Designing a nanobody against a MerR-type helix-turn-helix protein

The target is a protein from Bacillota with a MerR-type helix-turn-helix domain, a fold common among bacterial transcription regulators. The sequence used may be just one domain of it.

Target sequence: MNIQAVSKKYGVSSDTLRYWERVGVIPPVTRNASGYRDYTPEDENWVHFTQCMRNAGVSIDILIEYTTLMMEGKQTIAARQSLLEEQRDKLQDQIDKLAAARDRLNGKLDGYAERMANLDESKYRKTK

The site is mostly helical. Ser13 lies in a loop, while Asp15, Thr16, Arg18, Tyr19, Trp20, Arg22 and Val23 form one helical stretch, and Arg54, Asn55, Ile60, Asp61 and Ile64 come from helices further along. The binder is a 124-residue nanobody, numbered sequentially along its chain rather than by an antibody scheme.

Starting design: DVQLVESGGGLVQPGGSLRLSCAYSGSISGNFILDWYRQAPGKERELVAGIIVGIGREADSTNYADSVKGRFTISRDSAKNTVYLQMNSLKPEDTAVYYCNAIVDDGFDAKSYWGQGTQVTVSS

Folding the sequences together gives this model.
């Protein structure tokens, strides 16, 4: 799959795809006989993983560290697991905070129209 | 927005030297890449040399196309917001328009900016 097709499929600009490869967020992409990028399914999985992690706010430095460990071989499996677990736990903390905020809004919305229709709002209005 | 202005191109004899400059302006901070590309008539634009800045805690990382390795040197003066390409041992096949390119990471996406180019002609 060429870079334009990968860009369309995953919604990641071609400049961003080249940038991720260049800085080491994703491994070197497979090249065809003419030297153009020819993404394999494995290359596409790296693009998709990276896109998901960047969208969730995972730092580029963390993703570079993960990819570096992956390319060093099987002796780094435990280190990779620890890195991924740390990021999962950070994402879980974010989920918990968002769920708490949603639950607070649900509570505020319960009966809101009736409560606000009966509330004296004059103290919140501008006098000018 | 990032603006790039190349200079230092010209006519030079085979074996000669030139130094290209690219002054960059606008907000460039954090992670970015500064590249030199070239395009000869009837050919595709190709990467010549590049500098990766701000990624991790390492010093600036440089890379070169095989065709220029050992002859060209890329460098950066951060105080002057300028990237240089020192081109030595020039050959007729180095004749091209040379473009400065910046790739700037805005935290999620990378955006590419191009200069207008400077002509380098290697001829007797």
């Amino acid at each position: 799959m060429n870079i334009q097709a990968v860009s369309k499929k995953y919604g990641v600009s071609s400049d961003t795809l080249r940038y991720w490869e260049r800085v080491g967020v994703i491994p070197p992409v497979t090249r065809n006989a003419s030297g153009y990028r020819d993404y394999t399914p494995e290359d596409e999985n790296w693009v998709h993983f990276t896109q998901c992690m960047r969208n969730a706010g995972v730092s580029i430095d963390i993703l570079i560290e993960y990819t570096t460990l992956m390319m060093e071989g099987k002796q780094t499996i435990a280190a990779r697991q620890s890195l991924l677990e740390e990021q999962r736990d950070k994402l879980q903390d974010q989920i918990d905070k968002l769920a708490a905020a949603r639950d607070r809004l649900n509570g505020k919305l319960d009966g809101y129209a009736e409560r606000m229709a009966n509330l004296d709002e004059s103290k919140y209005r501008k006098t000018k | 927005d990032v603006q790039l202005v190349e200079s230092g191109g010209g006519l030079v004899q085979p074996g000669g030297s030139l130094r290209l400059s690219c002054a960059y302006s606008g907000s460039i901070s954090g992670n970015f890449i500064l590249d030199w590309y070239r395009q000869a008539p009837g050919k595709e634009r190709e990467l010549v040399a590049g500098i990766i800045v701000g990624i991790g805690r390492e010093a600036d990382s440089t890379n070169y196309a095989d065709s220029v390795k050992g002859r060209f040197t890329i460098s950066r003066d951060s105080a002057k917001n300028t990237v240089y390409l020192q081109m030595n041992s020039l050959k007729p096949e180095d004749t091209a328009v040379y473009y400065c390119n910046a790739i700037v990471d805005d935290g999620f996406d990378a955006k590419s900016y191009w200069g207008q180019g400077t002509q380098v002609t290697v001829s007797s």

All structures and outcomes here are computed, so prediction, not experiment, decides how each candidate ranks. Each candidate is built on the running best and compared with it. At first that is the starting design, which cannot be placed on the target with confidence.

1. The first candidate has alanine in place of Ile103 and asparagine in place of Asp105, both in the binder's CDR3. It ranks lower than the start. The replacements remove hydrophobic bulk and a negative charge, but neither design has a reliable pose, so contacts cannot explain the drop.

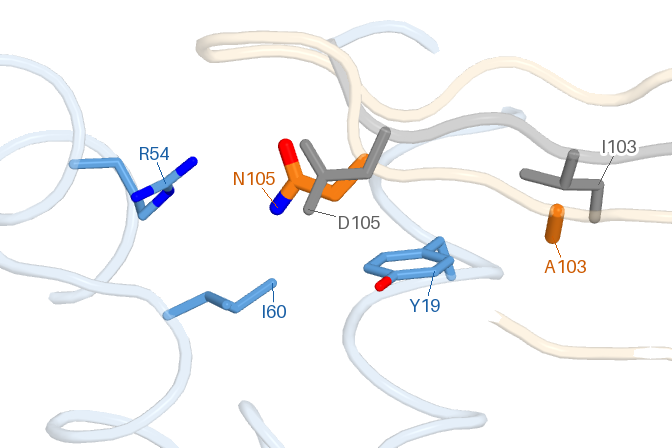
Alanine in place of Ile103 and asparagine in place of Asp105 near target Tyr19, Arg54 and Ile60, with old side chains gray, new ones orange and target residues blue. Each close-up shows one of several predicted models, with close polar atoms joined by dashes; the discussion ignores those that don't recur across predictions.

2. Methionine goes in place of Asn31 in CDR1, with histidine in place of Ala110 and tyrosine in place of Ser112 in CDR3. The predicted effect is negative. All three side chains grow, yet the binding mode remains uncertain and offers no structural explanation. The start remains the running best.

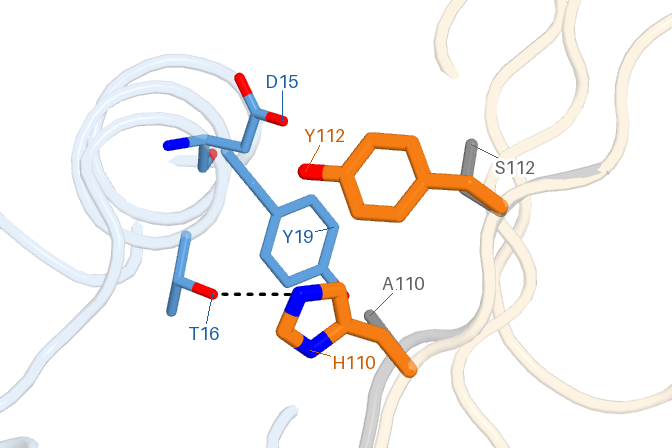
Histidine in place of Ala110 and tyrosine in place of Ser112 near target Asp15, Thr16 and Tyr19, with the old binder laid onto the new pose.

3. This candidate carries tyrosine in place of Gly107 and histidine in place of Phe108, neighbours in CDR3. It is inferior by the score and is dropped. Losing a glycine restricts the shapes a loop can take, but with the pose still unresolved, that cause is only a guess.

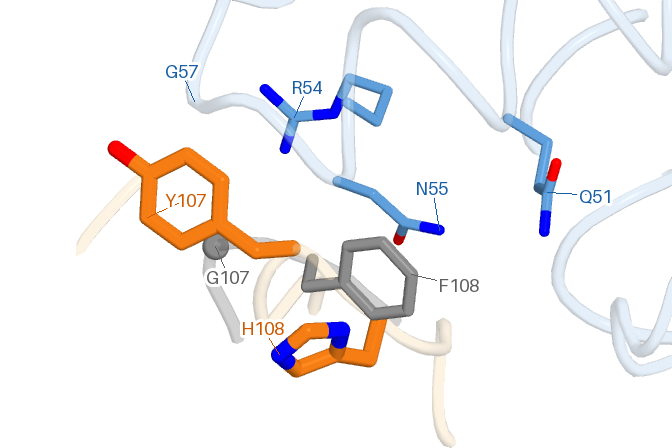
Tyrosine in place of Gly107 and histidine in place of Phe108, with target Gln51, Arg54, Asn55 and Gly57.

4. With glutamate in place of Asp105 and threonine in place of Phe108 in CDR3, the modelled interaction gets stronger. A defined pose now appears. Glu105 lies against target Tyr19, hydrogen-bonds to it and forms a salt bridge with target Arg54, which Thr108 also touches. Glutamate's extra methylene may help it serve both partners, though the credit belongs to the pair of replacements. This becomes the running best.

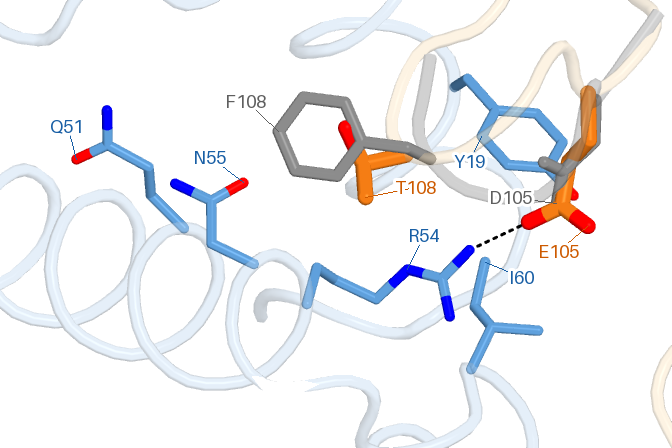
Glutamate in place of Asp105 and threonine in place of Phe108, with target Tyr19, Gln51, Arg54, Asn55 and Ile60.

5. Next come leucine in place of Gly56 in CDR2, and glycine in place of Glu105 and threonine in place of Ser112 in CDR3. The candidate ranks far lower and is discarded. The pose dissolves, although all three positions had been making contact: the Gly56 backbone with target Asp61, Ser112 with target Asp15, and Glu105 with target Tyr19 and Arg54. Removing the glutamate side chain is a plausible cause, but it is not tested alone.

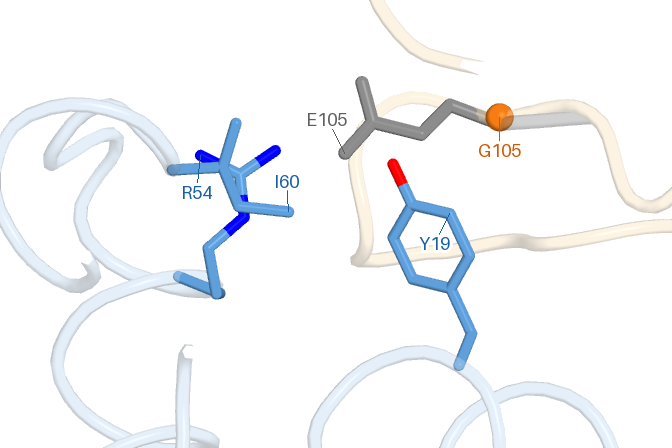
Glycine in place of Glu105, with target Tyr19, Arg54 and Ile60.

6. The replacements are threonine in place of Asn31 in CDR1, methionine in place of Ile55 in CDR2 and asparagine in place of Ser112 in CDR3. The score is essentially unchanged. Where Asn31 only grazed the target, Thr31 hydrogen-bonds to Asp61, bonds through its backbone to Tyr19 and rests on Val23 and Ile64. Met55, however, gives up the isoleucine's contact with target Val23, while Asn112 still bonds to target Asp15. Gains and losses may cancel, and candidate 4 stays the running best.

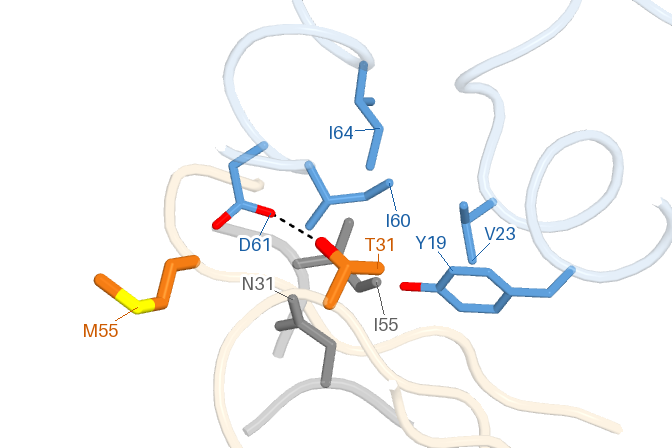
Threonine in place of Asn31 and methionine in place of Ile55, with target Tyr19, Val23, Ile60, Asp61 and Ile64.

7. One replacement falls in each CDR: arginine in place of Asn31, arginine in place of Gly56 and leucine in place of Ile103. The predicted effect is positive, and all three are carried forward. Both arginines form salt bridges with target Asp61, previously held by a backbone hydrogen bond from Gly56. Arg31 also leans on target Val23 and makes a backbone bond to Tyr19. Ile103 touched only target Tyr19, whereas Leu103 reaches Asp15 and Arg18 too. Charge pairing and broader packing apparently outweigh two lost contacts, binder Ile55 with target Val23 and the salt bridge from binder Glu105 to target Arg54.

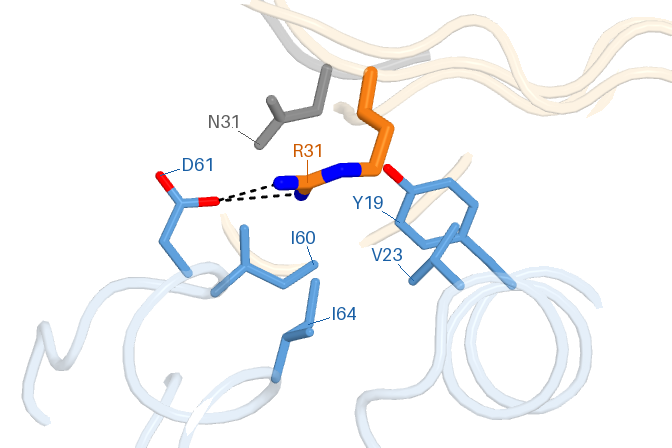
Arginine in place of Asn31, with target Tyr19, Val23, Ile60, Asp61 and Ile64.

8. CDR3 receives threonine in place of Leu103 and tyrosine in place of Ser112. The modelled interaction gets much weaker, and the pair is set aside. No dependable pose survives. Threonine is probably too short and polar to cover target Asp15, Arg18 and Tyr19 as leucine did, and tyrosine may disturb the backbone bond that Ser112 made to Asp15.

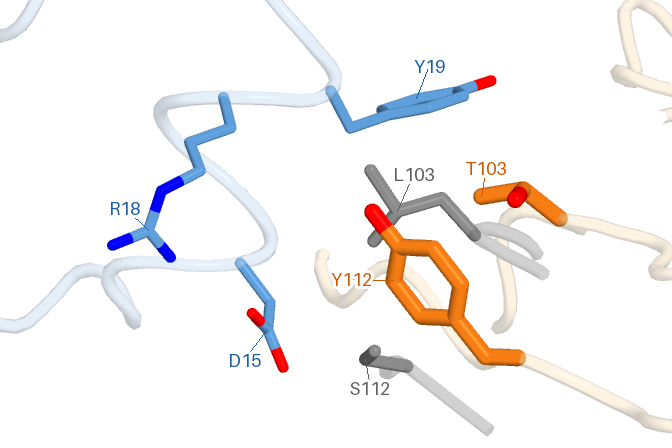
Threonine in place of Leu103 and tyrosine in place of Ser112, with target Asp15, Arg18 and Tyr19.

9. Here CDR2 has arginine in place of Gly50 and valine in place of Ile51, and CDR3 has aspartate in place of Glu105. The result is inferior by the score. Gly50 and Ile51 only brushed target Arg22. Val51 now loses touch, while Arg50 presses a like charge against Arg22, whose contacts with binder Asp35, Ile52 and Asn63 all disappear. Asp105 gains a salt bridge to target Arg54 but loses the hydrogen bond to Tyr19 and the contact with Ile60. Repulsion at Arg22 looks the likelier problem, despite small packing gains elsewhere. Candidate 7 remains the running best.

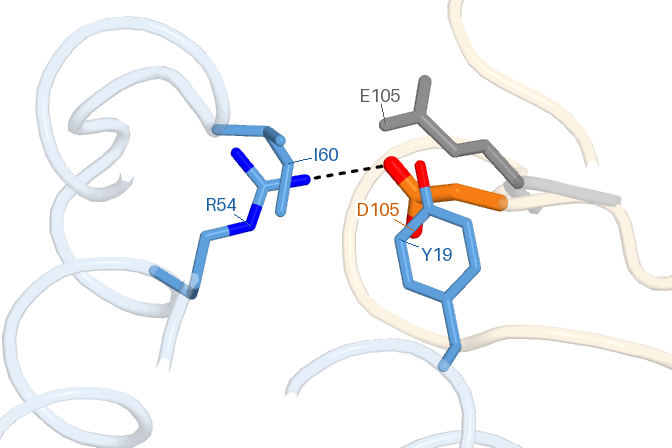
Aspartate in place of Glu105, with target Tyr19, Arg54 and Ile60.

10. Valine in place of Ile52 and aspartate in place of Gly54 in CDR2 accompany threonine in place of Asp109 in CDR3. The ranking hardly moves, and none is kept. The shorter Val52 eases away from target Arg22, and position 54 stays off the target. Thr109 settles against target Thr16, which the aspartate only skimmed, while binder Glu105 loses its hydrogen bond to target Tyr19. These small shifts seem to balance.

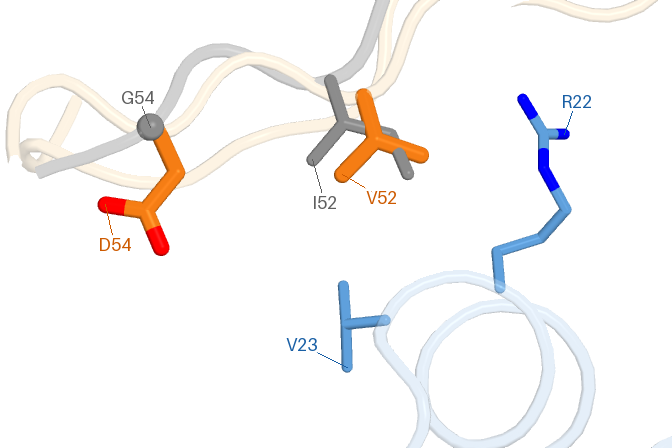
Valine in place of Ile52 and aspartate in place of Gly54, with target Arg22 and Val23.

11. This CDR3 has glycine in place of Leu103, glutamine in place of Gly107 and tyrosine in place of Ser112. It ranks lower and is not retained. Gly103 keeps only a faint contact with target Tyr19. Tyr112 trades the serine's backbone bond to target Asp15 for packing on Asp15 and Tyr19, perhaps partly filling in for leucine. Gln107 preserves the backbone bond to target Arg54, and binder Glu105 exchanges its Tyr19 hydrogen bond for an Arg54 salt bridge. Even with added packing from binder Arg31 and Ile55, the missing leucine appears costly.

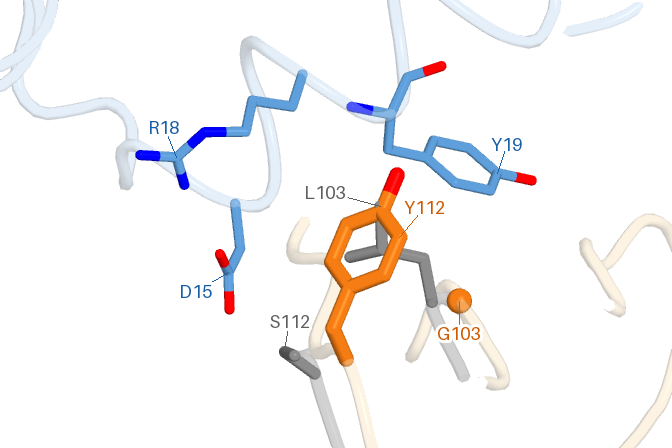
Tyrosine in place of Ser112 and glycine in place of Leu103, with target Asp15, Arg18 and Tyr19.

12. With leucine in place of Arg31 and glutamine in place of Asp35 in CDR1, plus alanine in place of Lys111 in CDR3, the predicted effect is negative. Leu31 keeps the backbone bond to target Tyr19 and sits on Val23 and Ile60, but cannot pair with Asp61. Gln35 loses the salt bridge to target Arg22, which turns to binder Asp60, Ser61 and Asn63. Ala111 gives up a marginal contact with target Asp15, and binder Glu105 and Ser112 each lose a hydrogen bond. The two missing salt bridges are the most natural explanation. Candidate 7 stands.

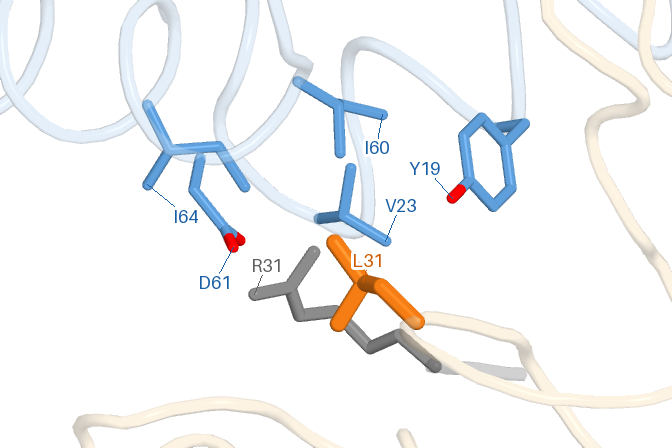
Leucine in place of Arg31, with target Tyr19, Val23, Ile60, Asp61 and Ile64.

13. Asparagine in place of Leu103 is combined with glutamine in place of Thr108 in CDR3. The candidate is far inferior by the score and goes no further. Gln108 lies against target Arg54 just as threonine did, but Asn103 lets go of target Asp15 and Arg18 and scarcely reaches Tyr19. Asparagine is shaped much like leucine, which suggests that position 103 needs hydrophobic character as well as size.

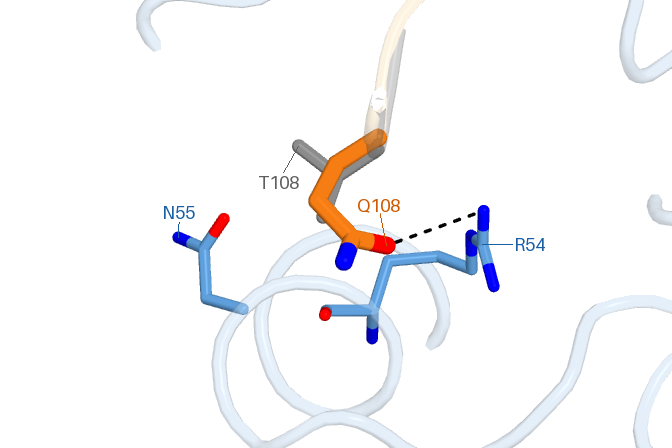
Glutamine in place of Thr108, with target Arg54 and Asn55.

14. The candidate has valine in place of Ile33 in CDR1, valine in place of Ile52 in CDR2 and tyrosine in place of Lys111 in CDR3. It ranks higher and becomes the running best. Val33 touches only target Arg22, where isoleucine also met Tyr19 and Val23. Position 52 shifts from Arg22 to Val23, and Tyr111 is as marginal at target Asp15 as lysine was. The gains lie elsewhere: binder Arg31 meets target Ile64, binder Ala110 meets target Thr16, and Glu105 regains the Arg54 salt bridge while losing its Tyr19 hydrogen bond. Smaller side chains may let the binder seat differently, although Val52 also appeared in candidate 10 with no net gain.

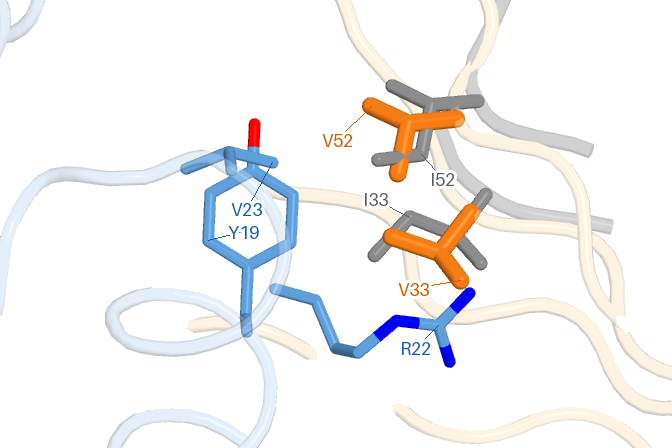
Valine in place of Ile33 and valine in place of Ile52, with target Tyr19, Arg22 and Val23.

15. Lysine goes in place of Arg31 in CDR1, and phenylalanine in place of Gly107 in CDR3. The modelled interaction weakens, so neither is kept. Lys31 retains the backbone bond to target Tyr19 and lies on Val23 and Ile64, but the Asp61 salt bridge is gone. Arginine's longer reach and broad charged group may matter beyond charge alone. Phe107 bonds to target Arg54 through its backbone as glycine did, though it could also strain the loop.

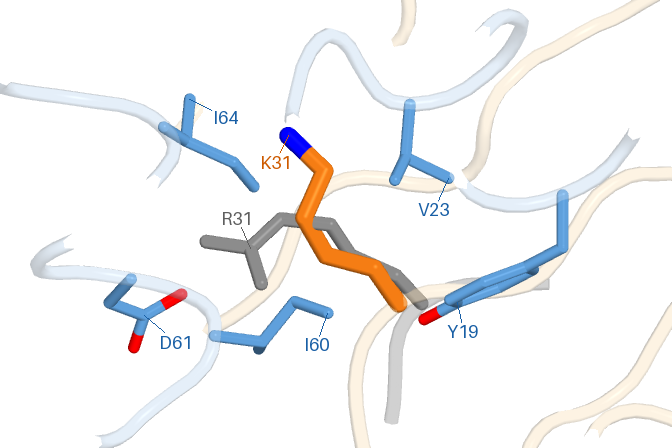
Lysine in place of Arg31, with target Tyr19, Val23, Ile60, Asp61 and Ile64.

16. The replacements are tryptophan in place of Val33 in CDR1, tryptophan in place of Arg56 in CDR2, and glutamine in place of both Glu105 and Ala110 in CDR3. The predicted effect is strongly negative, leaving candidate 14 as the running best. The binder can no longer be placed reliably. The charges that paired with target Asp61 and Arg54 are removed, and bulk is added where Val33 met target Arg22 and Ala110 met Thr16 and Tyr19. Any of these could be responsible.

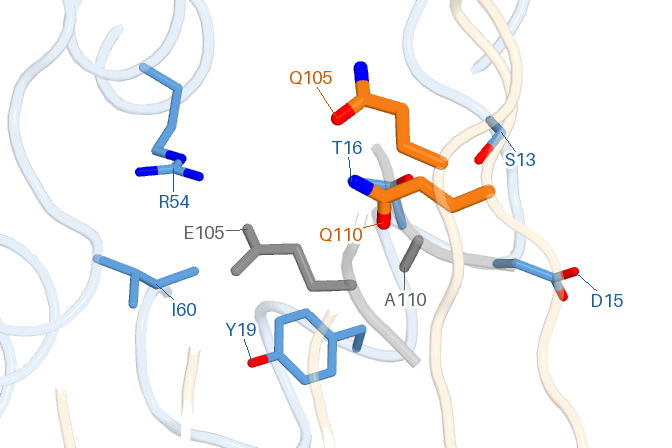
Glutamine in place of both Ala110 and Glu105, with target Ser13, Asp15, Thr16, Tyr19, Arg54 and Ile60.

17. CDR2 takes isoleucine in place of Val53 and threonine in place of Arg57, while CDR3 takes lysine in place of Asp106 and threonine in place of Asp109. The candidate is superior by the score, and all four are kept. Positions 53, 57 and 106 have no lasting contact before or after. Thr109 skims target Ser13 as well as the Thr16 that aspartate grazed, and binder Ser112 loses its backbone bond to target Asp15. The contacts do not explain this gain, which might instead reflect loop shape or overall charge.

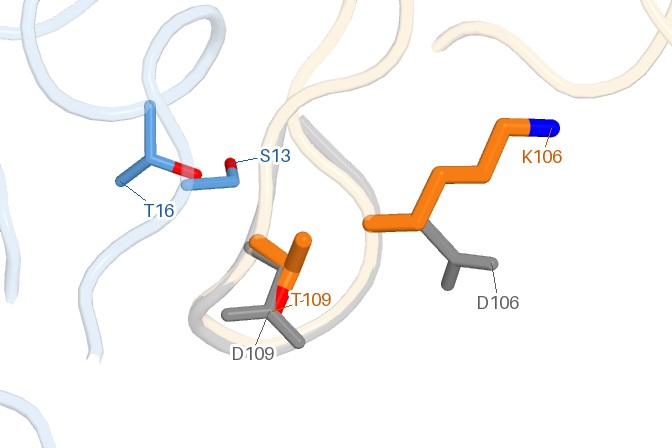
Threonine in place of Asp109 and lysine in place of Asp106, with target Ser13 and Thr16.

Candidate 17 is the overall best, combining the replacements from candidates 4, 7, 14 and 17. It ranks far higher than the start, and its interface is predicted with confidence.

Final design: DVQLVESGGGLVQPGGSLRLSCAYSGSISGRFVLDWYRQAPGKERELVAGIVIGIRTEADSTNYADSVKGRFTISRDSAKNTVYLQMNSLKPEDTAVYYCNALVEKGTTAYSYWGQGTQVTVSS

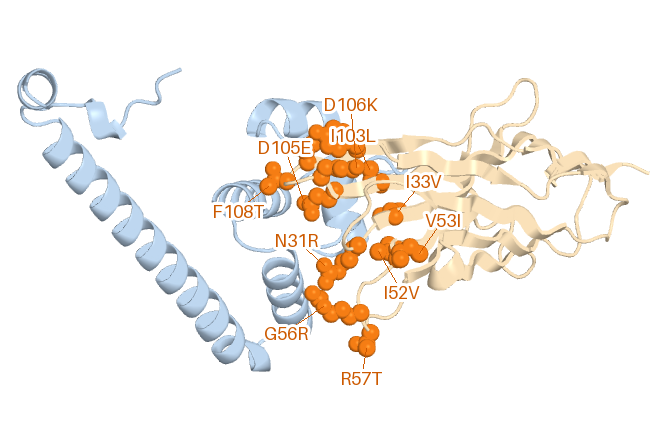
The final complex, with the target pale blue, the binder pale orange and side chains that differ from the start shown as orange spheres.

The predictions favor a binder that packs around target Tyr19 and meets the surrounding charges with opposite ones. Every replacement was tested in company, so preferences at single positions are inferences. Target Asp61 is best served by arginines at binder positions 31 and 56, with Arg31 also covering target Val23 and Ile64 and bonding through its backbone to Tyr19. Binder Glu58 remains close to Asp61, a like-charge pairing left untested. Target Arg22 takes a salt bridge from binder Asp35 and a hydrogen bond from framework Asn63, with compact valines at 33 and 52 packing alongside.

In CDR3, the predictions favor leucine at 103, spanning target Asp15, Arg18 and Tyr19, and glutamate at 105, lying on Tyr19 and pairing with Arg54. The Gly107 backbone and Thr108 also hold target Arg54, while the small Ala110 fits against Thr16 and Tyr19. The changes to avoid, judging by the lower-ranked candidates, are a small or polar residue at 103, an uncharged one at 35 or 105, the loss of either Asp61-facing arginine, a positive charge beside target Arg22, and large side chains at binder positions 33, 107, 110 or 112.